Researcher: The target is a bacterial GYD domain-containing protein, and the site is a mostly helical patch with some adjoining loop residues. We start with an 89-residue minibinder.

Target sequence: MPIYITLYNWTDQGIHNVKDAPARIRQTCQSAEAGGGRVLGVFLTMGQYDLVAISEVPDDETYAASLLAQGMMGNVRSTSLRAFSEEEFEGIVGRLP

Starting binder: GLKEEVKKVLKEENISRKSLKKLIEFLLEFIKKRPKHAAEFAYPLYVLQDIEIKSEYGGDKEVNKNKKEVKELLKEILKIVEEIEKEEN

Computed backbone of the complex, before any changes:
């Protein structure tokens, strides 16, 4: 199942209402699992990004729809990394000449 | 199930926080059985969940402050559910 690393920053609305963020994260995890995905971790981070999530999602379209829906709520902006596990990386390397 | 609960809530003048929570639970259950359709529900699900979070402190008044939006989302959800069920039959 594809792995995604999502890097978030709060919008002004998001930080103003940050007390709601833990509940929103729990509900987002429930929604991801209902959709056939899995949230491997979510971290409040210091530095350039405010939250980092690591998830498995069935496909790019499902992931993209989730990102757009989150963005439409107006609490976060995100940047995405499509990631490959160490095992997947080994398989990719094995296809090289 | 989800379809019956949506129709019930659409007929009511006001929406309770309890009914909103029940709708969200039924929606999650419906999606869990049909993960290929998860994307179709992403936005309405997130909006309903956000309203439910806000209603933790505002109760039924907070839900009904957004009543028009909730009912529009439920109509959209009903349409999607009916289309999916036709494909399954």
């Amino acid at each position: 199942m594809p792995i995604y690393i999502t890097l978030y920053n709060w919008t002004d609305q998001g930080i103003h209402n940050v007390k709601d963020a833990p509940a929103r994260i729990r509900q987002t995890c429930q929604s991801a699992e209902a959709g056939g995905g899995r949230v491997l971790g979510v971290f409040l981070t210091m530095g350039q990004y405010d939250l980092v999530a690591i998830s498995e999602v069935p496909d790019d379209e499902t992931y993209a729809a989730s990102l757009l829906a989150q963005g439409m709520m107006g609490n976060v902006r995100s940047t995405s990394l499509r990631a490959f596990s160490e095992e997947e990386f080994e398989g990719i390397v094995g296809r090289l000449p | 199930g989800l379809k019956e609960e949506v129709k019930k809530v659409l007929k009511e003048e006001n929406i309770s926080r309890k009914s909103l929570k029940k709708l969200i639970e039924f929606l999650l259950e419906f999606i869990k059985k049909r993960p290929k359709h998860a994307a179709e529900f992403a936005y309405p699900l997130y909006v309903l969940q956000d309203i439910e979070i806000k209603s933790e402190y505002g109760g039924d008044k907070e839900v009904n402050k957004n009543k028009k939006e909730v009912k529009e989302l439920l109509k959209e959800i009903l349409k999607i559910v009916e289309e999916i069920e036709k494909e399954e039959n």

Modeller: The binder faces that patch with its second and third helices. Every structure and binding change here is computed, reflecting how a structure prediction model rates each variant's interface, and none is measured. Each step is compared with the working design, the best so far, and its mutations are carried forward only if it improves on it.

Researcher: In a word or two, what is the predicted binding consequence of A42P, L45F and I53V?

Modeller: Steep decline. Binder Ala42 sat near target Ala65 and Ala69, Leu45 lay against target Ser31, and Ile53 covered target Asp20, Ala23, Arg24 and Gln27. The variant has no reliable placement. Proline may distort the binding helix, but the three mutations can't be separated.

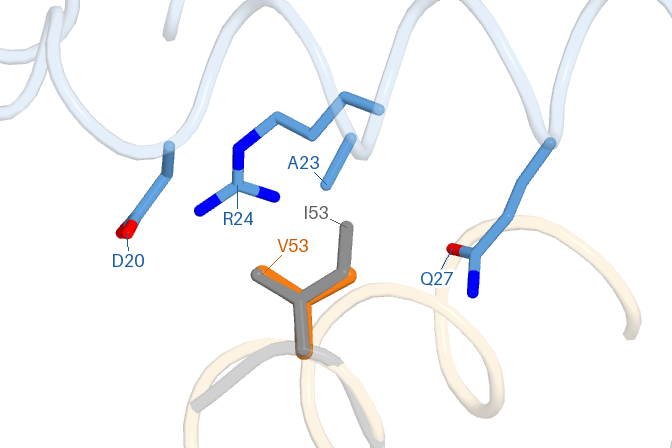
I53V beside target Asp20, Ala23, Arg24 and Gln27, with the old side chain gray, the new one orange and target residues blue. Dashes in these pictures mark polar contacts in a single prediction; the text follows the consensus of the predictions, so the two can differ.

Researcher: Weaker or stronger with I31V and P35R?

Modeller: Neither, by prediction, so they aren't kept. Valine at binder position 31 still meets target Ala34. Arg35 reaches target Gly35 and Gly36, where proline met only Gly35, while binder Leu45 leaves target Ser31.

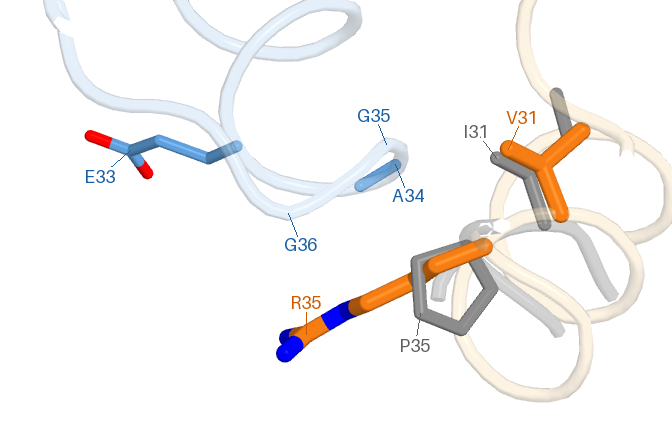
P35R and I31V near target Glu33, Ala34, Gly35 and Gly36.

Researcher: Do L28K, Y43H and E52Q leave binding intact?

Modeller: No, predicted binding is badly impaired, with no dependable pose. Binder Leu28 rested on target Ser31 and Ala34, Tyr43 on target Met72 and Met73, and Glu52 hydrogen-bonded to target Gln27. Putting charged or more polar groups on those largely nonpolar spots is a plausible cost.

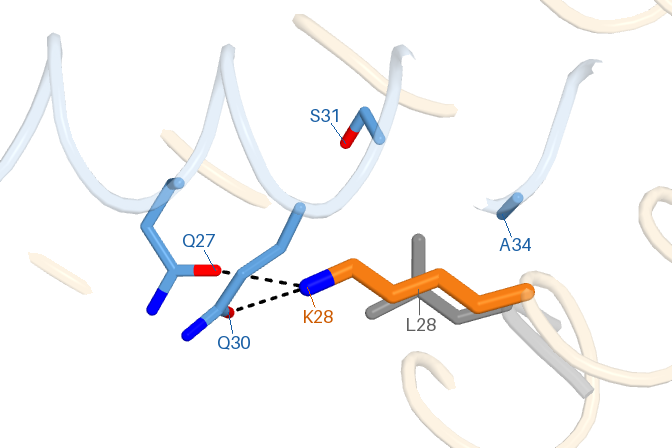
L28K near target Gln27, Gln30, Ser31 and Ala34.

Researcher: Tighter or looser after L28V, Y46W and Q49H?

Modeller: Much looser in the model, which can't settle on an arrangement. Besides shortening binder Leu28, this replaces two well-connected residues. Tyr46 lay among target Thr28, Ala69, Gln70 and Met73 and hydrogen-bonded to Ser66, while Gln49 bonded to target Ser31 and the Gln27 backbone. The new rings may not fit there.

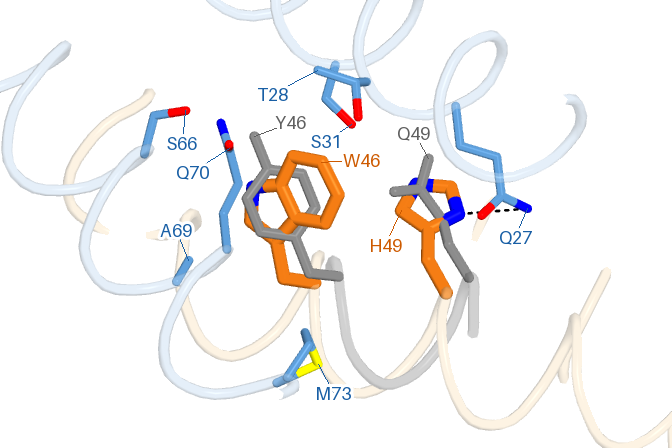
Y46W and Q49H among target Gln27, Thr28, Ser31, Ser66, Ala69, Gln70 and Met73.

Researcher: What would you expect from K32R and P35K?

Modeller: Expect stronger binding, probably, and this becomes the working design. Binder Arg32 stays against target Ala34, though the backbone hydrogen bond goes. Lys35 extends from target Gly35 to Gly36, and glycines leave room for a long side chain. But Arg35 reached as far without a gain, so that contact alone doesn't explain it.

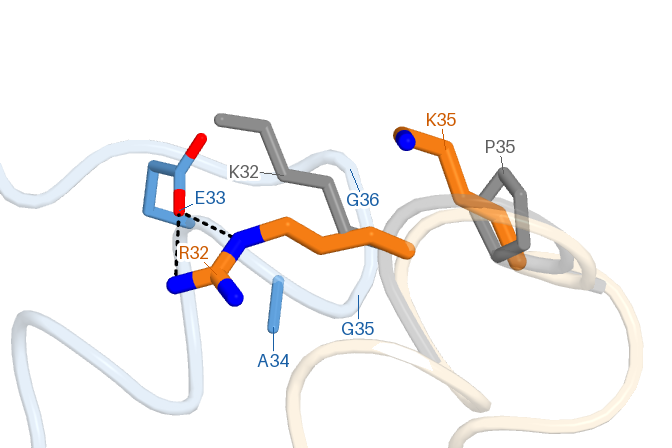
P35K and K32R beside target Glu33, Ala34, Gly35 and Gly36.

Researcher: Describe the predicted effect of A39Y and Y43R.

Modeller: Decline. Binder Ala39 grazed target Thr62 and Ala65, whereas tyrosine leans on target Glu61. Arg43 keeps the contact with target Met72, but an aromatic ring probably suits methionine better than a charged group does. The working design stands.

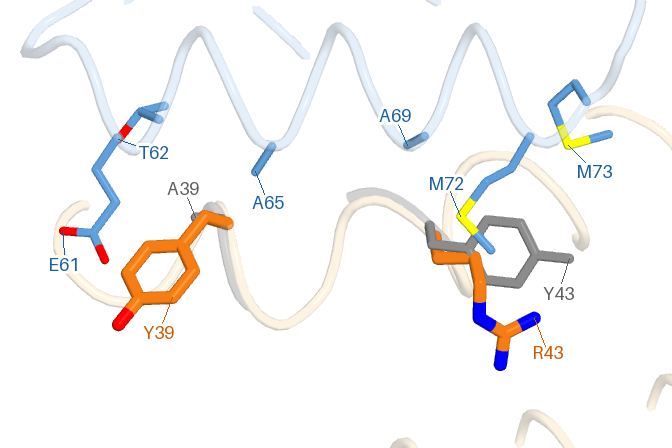
Y43R and A39Y near target Glu61, Thr62, Ala65, Ala69, Met72 and Met73.

Researcher: Is the binder weaker or stronger with A38M and Q49R?

Modeller: Far weaker, as modelled. Binder Met38 spreads over target Ser31, Gly35 and Thr62, where alanine only brushed Gly35. Arg49 hydrogen-bonds to target Gln27 and Gln30, but the bond to Ser31 goes, as does binder Tyr46's bond to target Ser66. The extra bulk may push the helix out of position despite the new contacts.

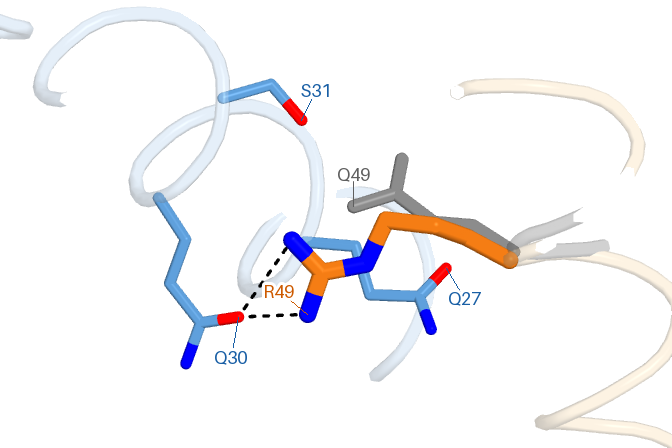
Q49R with target Gln27, Gln30 and Ser31.

Researcher: Does binding survive L45I and V47A?

Modeller: Yes, and it is predicted to improve, so both are kept. Binder Ile45 draws back from target Ser31, and Ala47 still meets target Met73. Binder Leu28 gains target Gln30, and Tyr46 switches its hydrogen bond from target Ser66 to Gln70. Perhaps the helix seats better, helped by alanine's preference for helices.

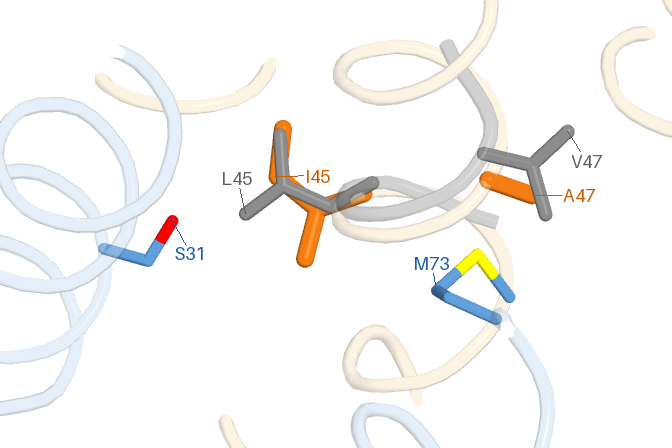
V47A and L45I beside target Ser31 and Met73.

Researcher: Is binding tighter or looser with L28N and Q49V?

Modeller: Looser, by prediction, so we drop them. Binder Asn28 hydrogen-bonds to target Ser31 but leaves Gln30. Val49 still meets target Gln27 but has no polar group for Ser31. Binder Ile31 also loses target Ala34, while Glu52 and Ile53 lose target Gln27. One new bond apparently can't repay all that.

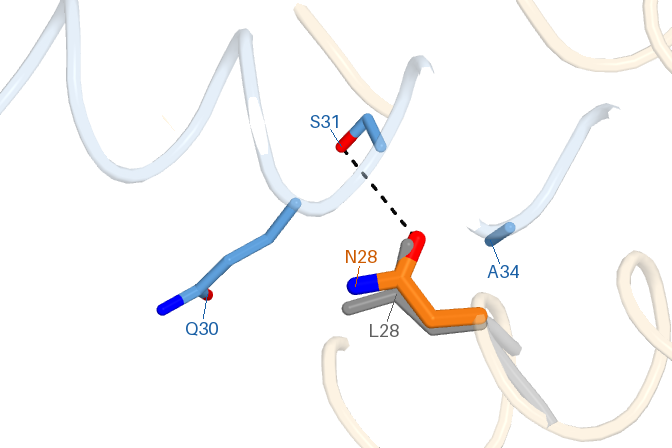
L28N near target Gln30, Ser31 and Ala34.

Researcher: What should happen with R32K, K35P and I53V?

Modeller: Expect weaker binding, likely, leaving the working design unchanged. The two reversions remove a salt bridge that binder Arg32 now makes with target Glu33 and most of position 35's contact with the target glycines. Binder Val53 retains only target Asp20, losing Ala23, Arg24 and Gln27, so it looks too short for that patch.

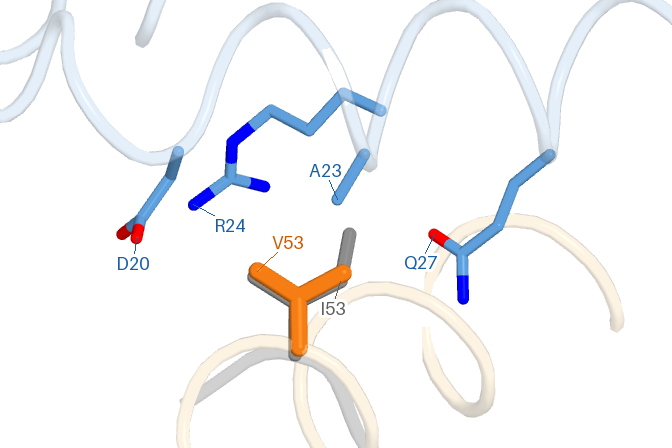
I53V beside target Asp20, Ala23, Arg24 and Gln27.

Researcher: What change is predicted for R32Y and I45L?

Modeller: None. Binder Tyr32 holds on to target Ala34 without the Glu33 salt bridge, and Leu45 settles back against target Ser31. Either the effects cancel or that bridge matters little. We keep Arg32 and Ile45.

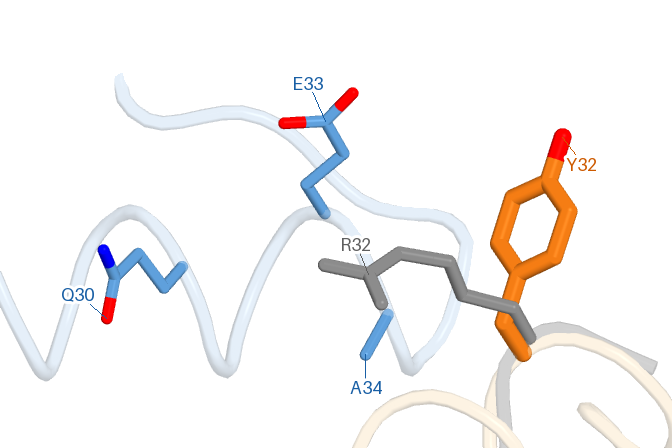
R32Y near target Gln30, Glu33 and Ala34.

Researcher: Weaker or stronger with K35L, A42V and Y46V?

Modeller: Weaker in the prediction, so none is kept. Binder Leu35 preserves both target glycine contacts, and Val42 adds target Ser66 to Ala65. Val46 still meets target Ala69 and Met73 but, lacking tyrosine's reach and hydroxyl, loses Gln70 entirely. That is a plausible cause, though binder Leu28, Ile31 and Ala47 lose contacts too.

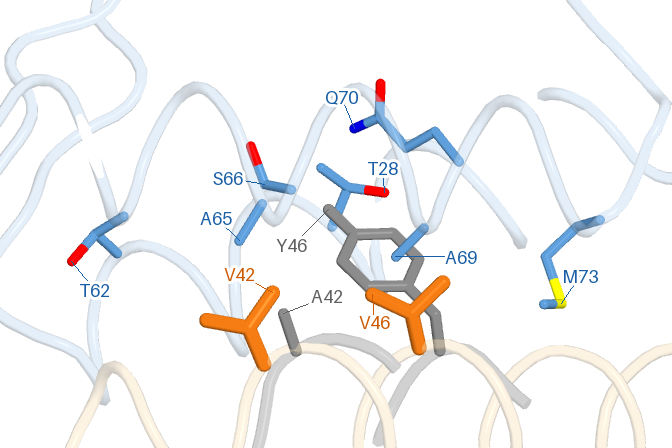
Y46V and A42V among target Thr28, Thr62, Ala65, Ser66, Ala69, Gln70 and Met73.

Researcher: Do L28M and I53F leave binding intact?

Modeller: No, the model has it falling sharply. Binder Met28 keeps leucine's contacts with target Gln30 and Ala34. Phe53 retains target Asp20, Ala23 and Arg24 but loses Gln27, while binder Ile31 and Ala47 come away from target Ala34 and Met73. The ring may be propping the surfaces apart.

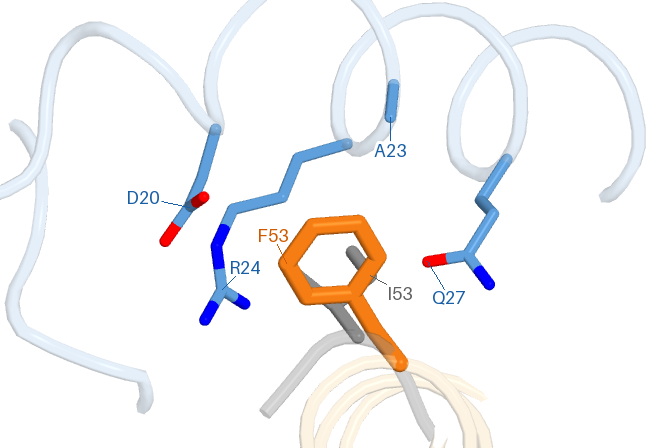
I53F beside target Asp20, Ala23, Arg24 and Gln27.

Researcher: Tighter or looser after P44E, Y57K and E69K?

Modeller: Tighter, as computed, and all three join the working design. None of these binder positions touches the target consistently, before or after, and binder Leu28 and Ala38 even lose target Gln30 and Gly35. Contacts don't explain the gain. Removing a proline might steady the binding helix, but that is an inference.

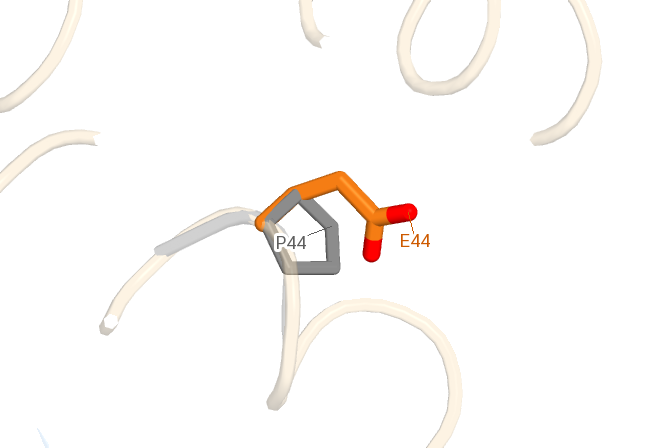
P44E, with no target residue close enough to draw.

Researcher: What would you expect from A38S and A42V?

Modeller: Expect weaker binding, so both alanines stay. Binder Ser38 moves onto target Gly35, and Val42 again adds target Ser66 to Ala65. The added contacts don't account for a decline. Both replacements favor helices less than alanine, and valine may crowd a close approach.

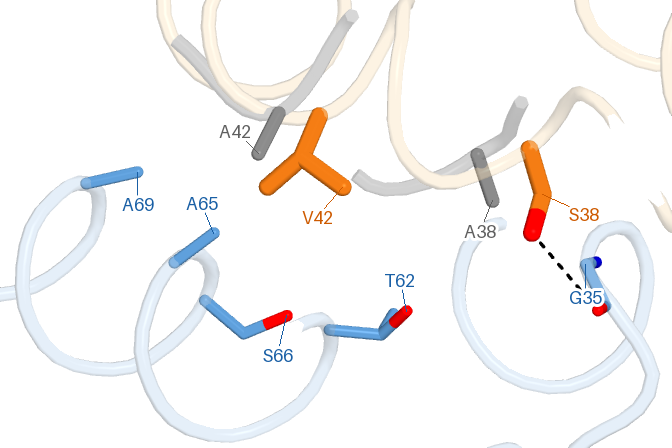
A42V and A38S near target Gly35, Thr62, Ala65, Ser66 and Ala69.

Researcher: Briefly, what is the predicted consequence of I45T, Y46Q and Q49E?

Modeller: Severe decline, with no trustworthy pose. Binder Ile45 only skimmed target Ser31, and Gln49 lay on target Gln27, but Tyr46 spanned target Ala69, Gln70 and Met73. Losing that ring while making its neighbors more polar probably strips the interface of its nonpolar center.

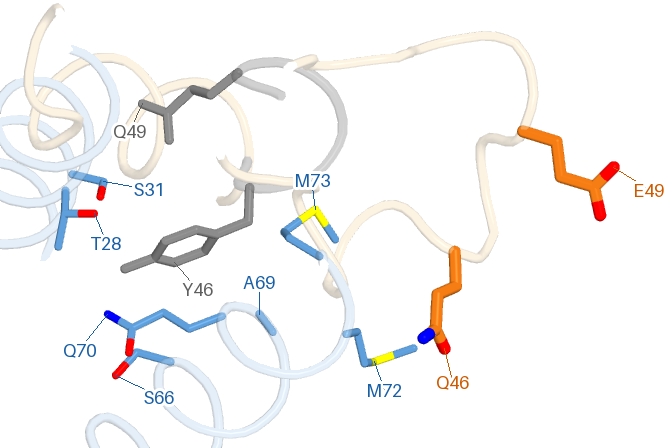
Y46Q and Q49E laid onto the earlier design's pose, with target Thr28, Ser31, Ser66, Ala69, Gln70, Met72 and Met73.

Researcher: Weaker or stronger with Q49N, E52L and K75E?

Modeller: Stronger, by prediction, and they are carried forward. Binder Asn49 hydrogen-bonds to target Gln27, which glutamine was by now merely touching. Leu52 gives up glutamate's bond to that same residue, and binder position 75 has no stable target contact either way. The shorter amide may suit Gln27, but it isn't tried alone.

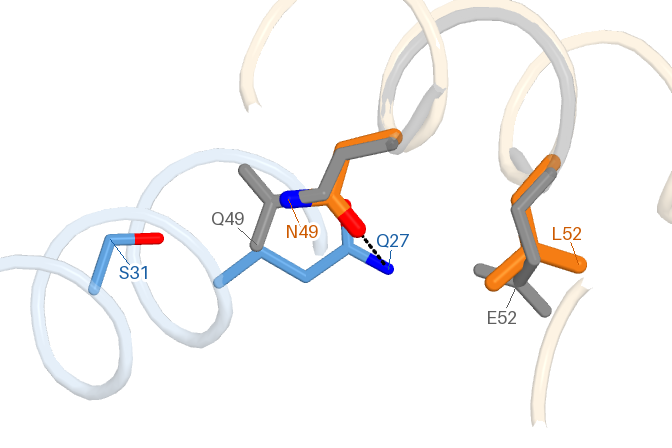
Q49N and E52L beside target Gln27 and Ser31.

Researcher: Is binding intact after I45F and E75K?

Modeller: Yes, essentially untouched in the model, so neither is adopted. Binder Phe45 rests on target Gln27 and Ser31, Leu28 regains target Gln30, and Tyr46 bonds to target Thr28 and Ser66, all without net benefit. Binder Lys75 makes no lasting contact.

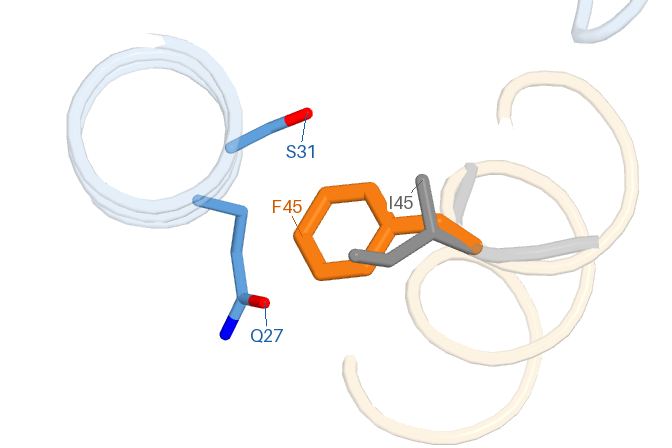
I45F beside target Gln27 and Ser31.

Researcher: Which design is best overall?

Modeller: The one carrying K32R, P35K, P44E, L45I, V47A, Q49N, E52L, Y57K, E69K and K75E. Its interface is confidently modelled, and its predicted binding is far better than the starting binder's.

Final binder: GLKEEVKKVLKEENISRKSLKKLIEFLLEFIRKRKKHAAEFAYEIYALNDILIKSEKGGDKEVNKNKKKVKELLEEILKIVEEIEKEEN

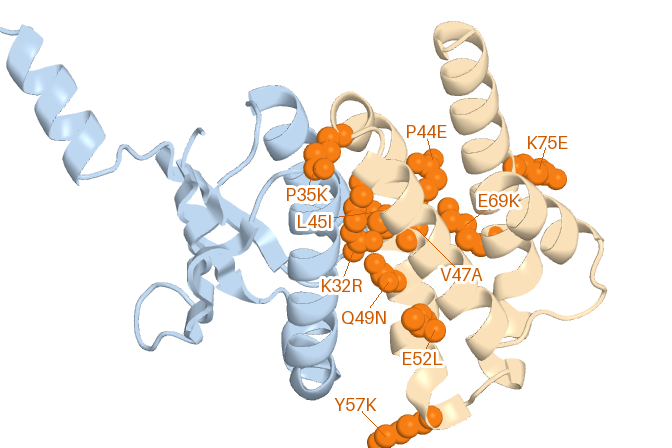
The whole final complex, with the target pale blue, the binder pale orange and side chains that differ from the start as orange spheres.

Researcher: So what does this target want from a binder?

Modeller: The predictions favor aromatic residues at binder positions 43 and 46: Tyr43 on target Met72 and Met73, and Tyr46 across target Ala69, Gln70 and Met73, with its hydroxyl available for bonding. Target Gln27 suits a small amide at binder 49. Binder Ile53 fits the patch from target Asp20 to Gln27, while binder Asp50 forms a salt bridge with target Arg24 and touches Met73.

At the other end, they favor nonpolar binder Leu28 and Ile31 against target Ala34, with long side chains at binder 32 and 35 by target Ala34, Gly35 and Gly36. Binder positions 38, 39, 42 and 47 do best as alanine, while 45 accepts several hydrophobic residues.

They disfavor proline in the middle of the binding helix, extra bulk where the helices approach closely, resizing Ile53 and replacing either interface tyrosine. Since the mutations come in groups, these preferences are inferred, and more contacts alone don't mean better predicted binding.